The target is a cupin domain-containing protein from Thiomicrorhabdus, possibly just one domain of it.

Target sequence: MSRNNLFKALGNAPEFGPHTENFFEKGRVRVDFYKPGEVDEMKKNKHDTLFFVTSGDGYVFNNGKQHPVEKGEVVFVKAGKDHKFFNFSLDFTTWIVHLK

The starting design is a helical minibinder of 92 residues: SEDELLEEAIEILYKNGLDKKSYVYARIMLFIKRRMGKYINPDDVEDEEEMDEETRDILEAYRGLKKLNKKDQEKGSDELEKKLDKYEKEDQ

Computed backbone of the complex, before any changes:
């Protein structure tokens, strides 16, 4: 994977809707690019998940607790626990690593 | 192994522009997983008394890093990476 893959994923993102694009998948590990739409819905993932904030800033709700996040920060979400991003900037993006 | 696949994914992300602090965070989670058998959030640790001395040393260093201003966190991340490298070599 080249260093330009993040730029390609950003170039494919729709202006307003949520966007997920697979970057890498091997065995039980999957990496996606994620840009939430204007509203990120509360959800639970089947698997443990890491979010690496690559652009922008906002807030995360994670299993009953919430805190600010910005570029360069990581959020770990346990499988089956509620989470969402909220009050985030227009340019907010993450890598997601699914630990299946 | 699944741990090796996660390690490969983290290295690929780092090669593709992931910042050092995020990279070190992921390395810490993998280090703990290898010793404890489960993924533990280093920002919300519940089972610290069950951890070995090296794992507690890594966590304490991580906590110290988080107290630094943003400017100093990159250098602190480099130092924490060296500590991880040292302990991981001793595991081999």

The site lies mainly on the target's strands, where F23, F24, L50, F52, V74, F76, W95 and L99 offer hydrophobic surface alongside charged K26, R28, K65 and E70. All structures and binding outcomes here are computed predictions, and none comes from an assay. Each mutant changes the binder and is compared with the current lead, initially the starting design.

Is the L18F mutant predicted to bind worse? Yes, much worse. Binder loop residue L18 rests on target F52. Phenylalanine also reaches target T54 and W95, but binder L13 loses target F23, so the larger ring may nudge helix 1 out of place.

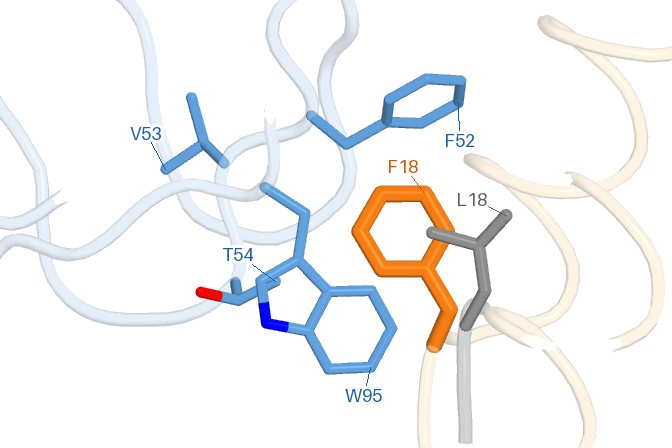
L18F beside target F52, V53, T54 and W95, with the old side chain gray, the new one orange and the target blue. These views use one predicted model apiece and draw its polar contacts as dashes; only those that persist from model to model count as bonds in the text.

I'm worried that E8W, L13F and N16Y together might wreck binding. Should I be? Yes, a steep decline is predicted. In helix 1, E8 forms a salt bridge with target K26, L13 meets target F23, V31 and W95, and N16 touches target F23. The mutant cannot be placed reliably on the target. Three aromatics may be too bulky, though none is tested alone.

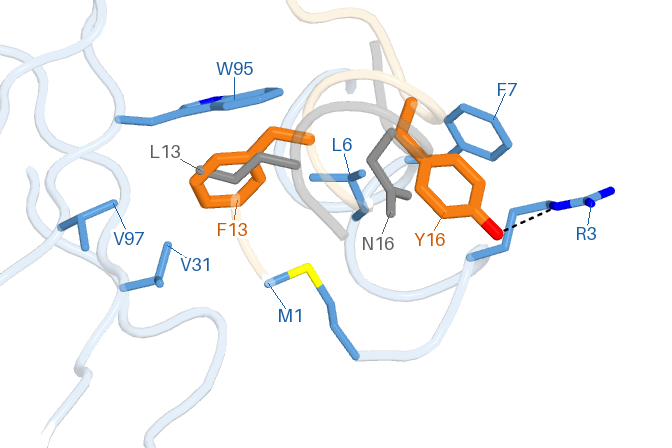
N16Y and L13F near target L6, F7, V31, W95 and V97.

Should I expect L6Y, L18Y and S22Y to boost binding? No, expect a large drop. Binder L6 in helix 1 lies against target L99, while L18 and helix 2 residue S22 share target F52. With three tyrosines, no dependable bound arrangement emerges. Crowding is plausible, but the blame cannot be divided.

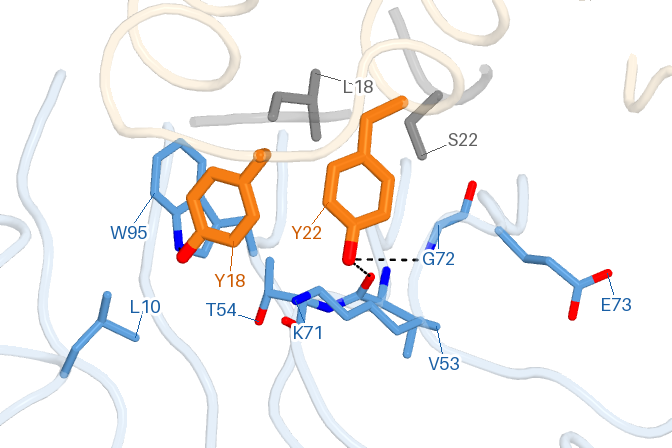
S22Y and L18Y near target V53, T54, G72, E73 and W95.

Will K21P weaken predicted binding? No, it stays about equal. K21 in helix 2 only grazes target G72 and E73, and proline makes no lasting contact. Binder E2 also loses its packing and salt bridge with target R28, suggesting that this pairing contributes little.

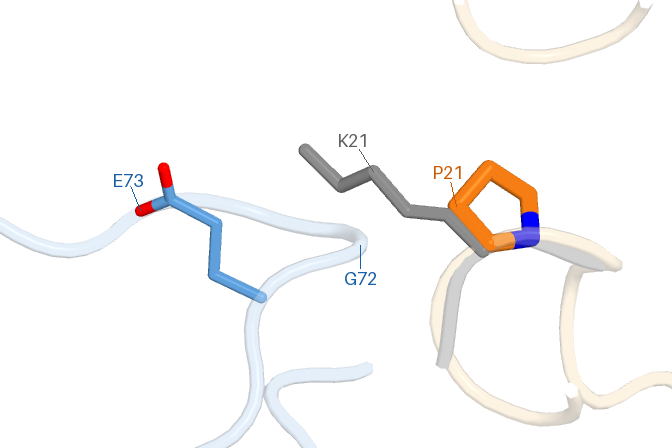
K21P beside target G72 and E73.

Should I worry about combining L5V, L13R and N16Y? Yes, binding is predicted to worsen sharply. At position 5 in helix 1, valine keeps target K26 and V29 and adds F24. However, R13 retains only target W95, and Y16 lets go of target F23. Binder E2 and S22 also lose target R28 and F52, respectively. A charge in leucine's hydrophobic spot is a likely cause, though it is not isolated.

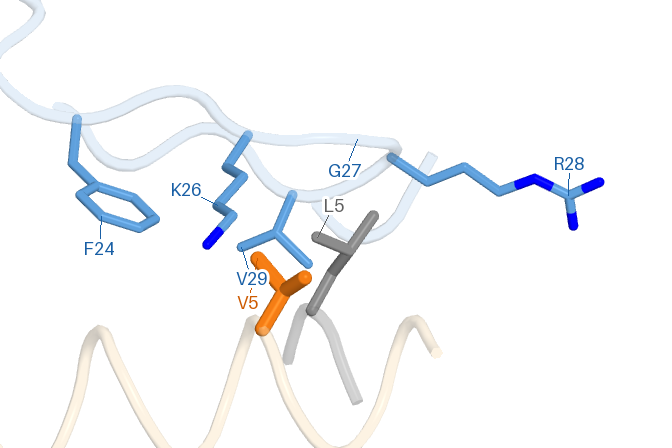
L5V beside target F24, K26, R28 and V29.

Can I expect S22Q to improve binding? Yes, a boost is likely. Serine touches target F52 and hydrogen-bonds to the backbone of target G72. Glutamine lies against target F52, G72 and V74 and bonds to the backbone at V53 and E73. Its longer reach and an amide that both donates and accepts hydrogen bonds seem to suit this spot. This mutant becomes the current lead.

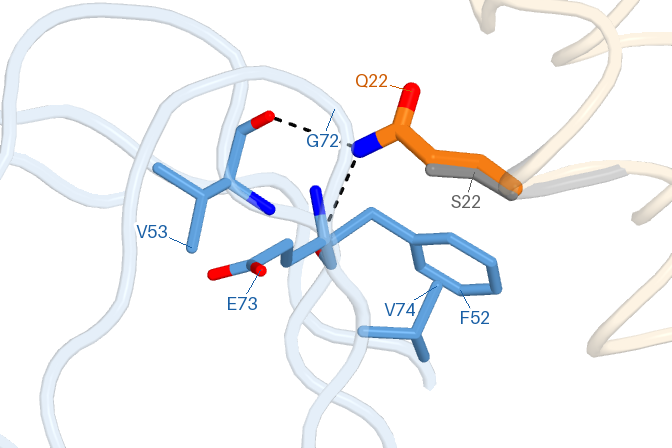
S22Q among target F52, V53, G72, E73 and V74.

Is Q22A predicted to bind worse? Yes, worse. Alanine keeps only target F52 and cannot make glutamine's side-chain hydrogen bonds, which probably explains the decline. Elsewhere, binder D19 gains target G72 and binder L13 loses target F23.

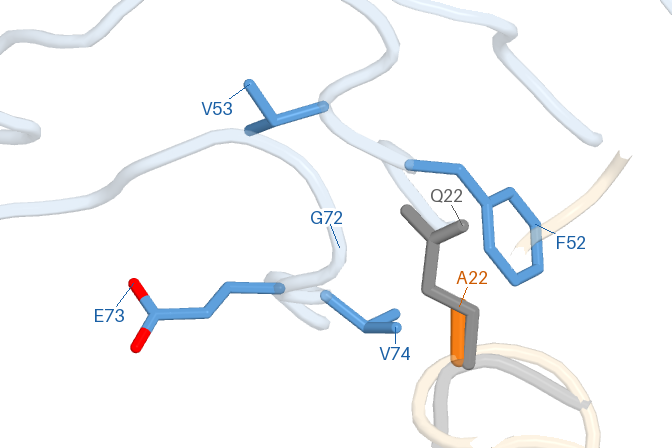
Q22A among target F52, V53, G72, E73 and V74.

Is there reason to fear Y25D? Yes, predicted binding falls steeply. Y25 in helix 2 covers target V74, whereas the short, charged aspartate merely brushes target G72 and V74. New contacts from binder L6, L13 and K21 apparently cannot replace the ring.

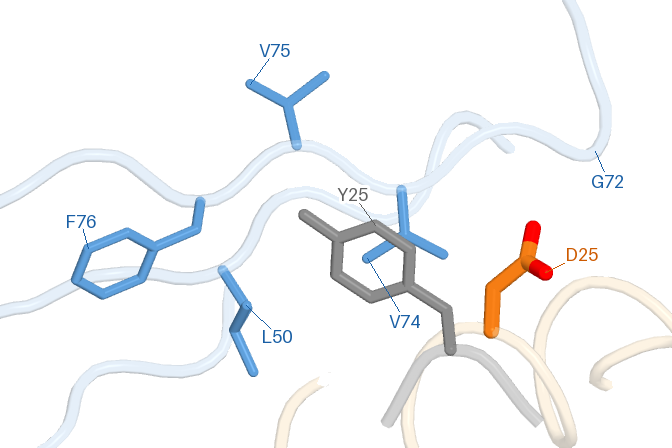
Y25D near target L50, G72, V74 and F76.

Should I expect a gain from K15Q? No, expect about the same binding. In helix 1, lysine skims target S2 and glutamine skims target R3, so the position looks peripheral. Binder N16 picks up target L6 without evident benefit.

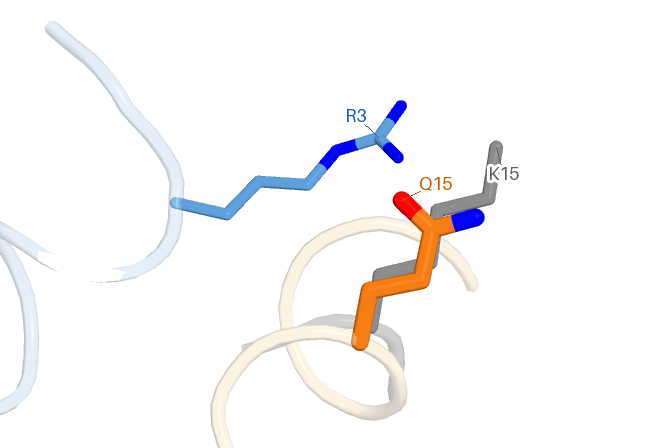
K15Q beside target R3.

Is Y25L going to bind worse in the predictions? Yes, far worse. Leucine still meets target V74, and binder L6, N41 and E46 gain contacts, so the contacts do not explain the drop. With aspartate also faring badly, the position may need tyrosine's broad ring rather than hydrophobicity alone.

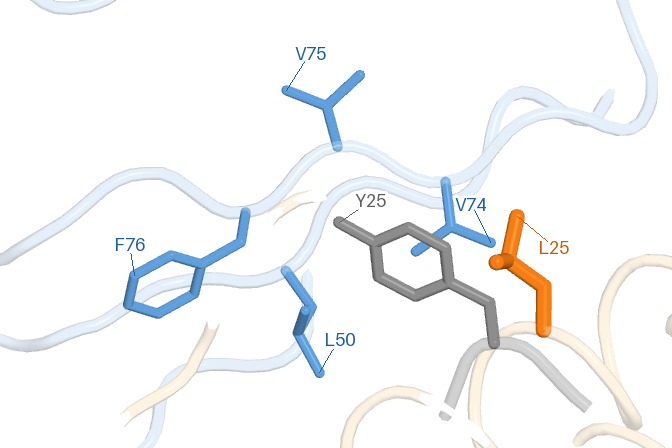
Y25L near target L50, V74, V75 and F76.

Should E8R, I12Y and Q22S together worry me? Yes, a large loss is predicted. R8 gives up the salt bridge and brings a like charge near target K26. In helix 1, Y12 keeps isoleucine's contacts with target F23 and F24, adding V31 and hydrogen bonds to N5 and the F23 backbone. S22 keeps just a bond to the target G72 backbone. Binder A9, L13 and N41 each lose a target phenylalanine. These losses may outweigh the gains, but no single change can be blamed.

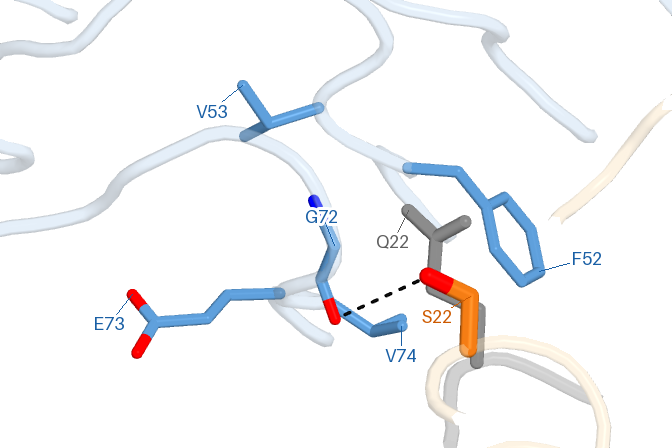
Q22S among target F52, V53, G72, E73 and V74.

Can I expect a boost from E2D, L6V and Q22S? No, expect a decline. In helix 1, D2 turns a faint contact with target R28 into a salt bridge, but the shorter V6 hardly reaches target L99. S22 holds only target G72, and binder A9 loses target F24. Undoing the helpful glutamine probably contributes, despite a new salt bridge from binder K21 to target E70.

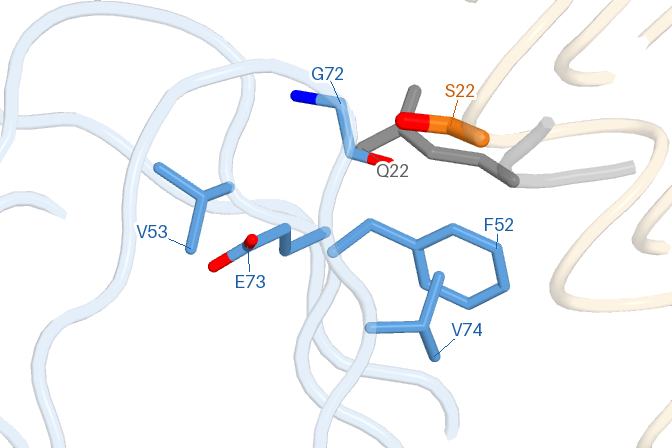
Q22S in this triple mutant, near target F52, V53, G72, E73 and V74.

Does Q22H make predicted binding worse? Yes, it does. Histidine keeps glutamine's packing partners, adds target T54 and E73, and bonds to the target backbone at V53 and G72 instead of V53 and E73. Binder L13 loses target F23, although other helix 1 residues gain contacts. The rigid ring may fit less comfortably despite touching more.

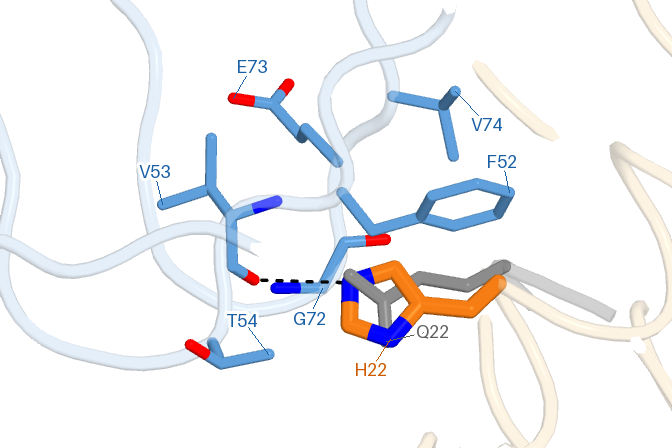
Q22H among target F52, V53, T54, G72, E73 and V74.

I'm worried E2P might wreck binding. Should I be? No, it seems to leave predicted binding alone. Glutamate and proline both sit at the margin of target R28 and V29, and a helix often tolerates proline at its start.

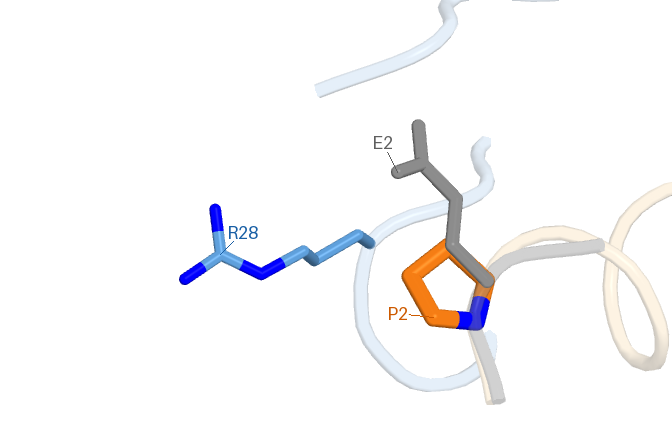
E2P beside target R28.

Should I expect E2Q to boost binding? Yes, an improvement is predicted. Where glutamate makes only glancing contact, glutamine hydrogen-bonds to the backbone of target R28 and leans on target R28 and L99. Binder E8 also gains target F24. The amide can donate a hydrogen bond, which may matter more here than a negative charge. The current lead now carries S22Q and E2Q.

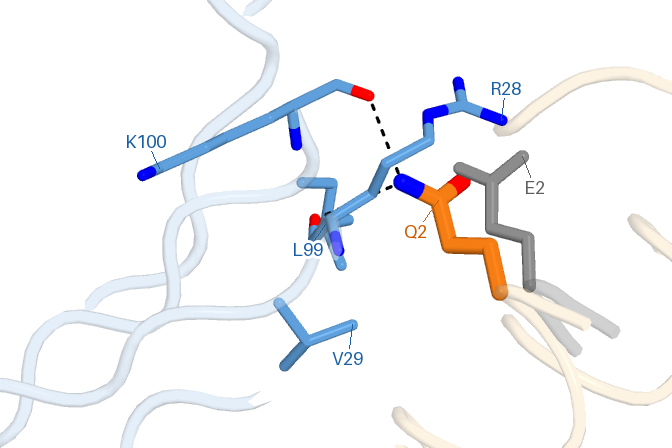
E2Q near target R28, V29, L99 and K100.

Is the L13P, N41Q and D44N mutant predicted to bind worse? Yes, worse. P13 keeps target V31 and W95 but loses F23. In the binder's loop, Q41 still touches target F76, while neutral N44 forfeits the salt bridge with target K65. Binder Q2 and L6 both leave target L99. Proline may distort helix 1, though the lost charge could also matter.

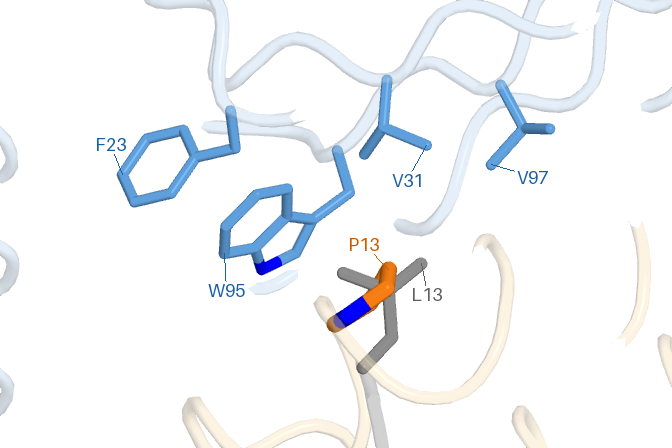
L13P near target F23, V31, W95 and V97.

Should I worry about L5A, D19T and N41D? No, together they should enhance predicted binding. A5 keeps leucine's contacts with target K26 and V29, loop residue 19 still just grazes target G72, and D41 stays on target F76. Binder E46 gains a salt bridge with target K78 and binder Q22 adds packing against target E73, while binder Q2 loses target L99. The benefit may be indirect and cannot be assigned to one change. This mutant becomes the current lead.

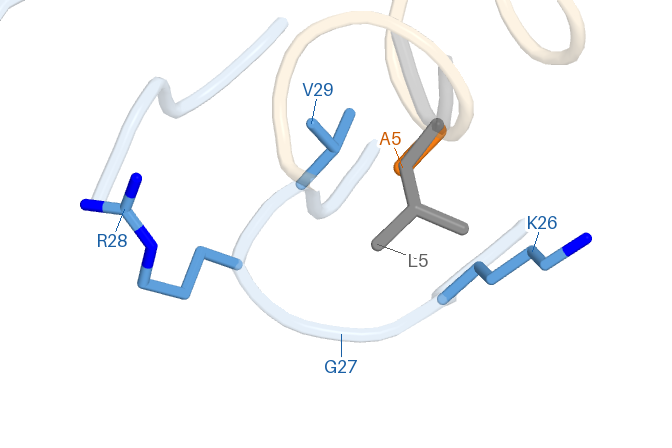
L5A beside target K26, G27, R28 and V29.

The best design overall carries E2Q, L5A, D19T, S22Q and N41D. It is predicted to bind far better than the starting design, with a confidently modelled interface.

Final sequence: SQDEALEEAIEILYKNGLTKKQYVYARIMLFIKRRMGKYIDPDDVEDEEEMDEETRDILEAYRGLKKLNKKDQEKGSDELEKKLDKYEKEDQ

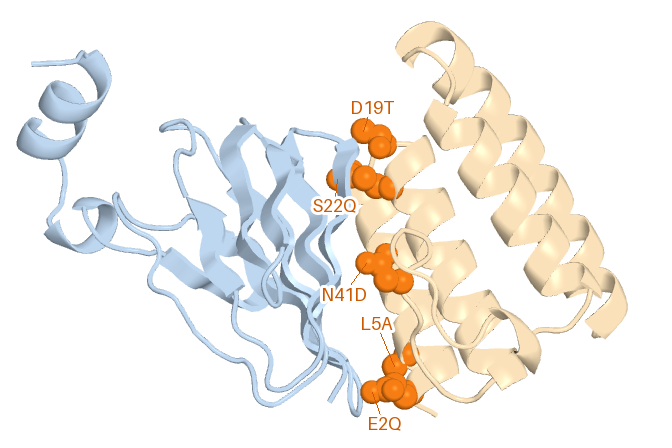
The final complex, with the target pale blue, the binder pale orange and side chains that differ from the start as orange spheres.

What does this target want from a binder? The predictions favor a close hydrophobic fit secured by hydrogen bonds to the target's backbone. Glutamine is preferred at binder position 22, reaching target V53 and E73, and at position 2, reaching target R28. Tyrosine is preferred at binder position 25, over target V74, and leucine at 18, against target F52.

In the final model, binder L6, A9, I12 and L13 cover target L99, F24, F23, V31 and W95, while binder A26, M29 and Y39 cover target F52, L50 and F76. Acidic binder residues E8, D44 and E46 pair with target K26, K65 and K78, and binder K70 pairs with target E70, though these contacts are not tested singly. Binder positions 15 and 21 appear tolerant.

The predictions argue against phenylalanine at binder position 18, aspartate or leucine at 25, and serine, alanine or histidine at 22. Combinations that add several aromatics, or put arginine or proline at binder position 13, are also disfavored. Extra contacts alone are a poor guide to predicted binding.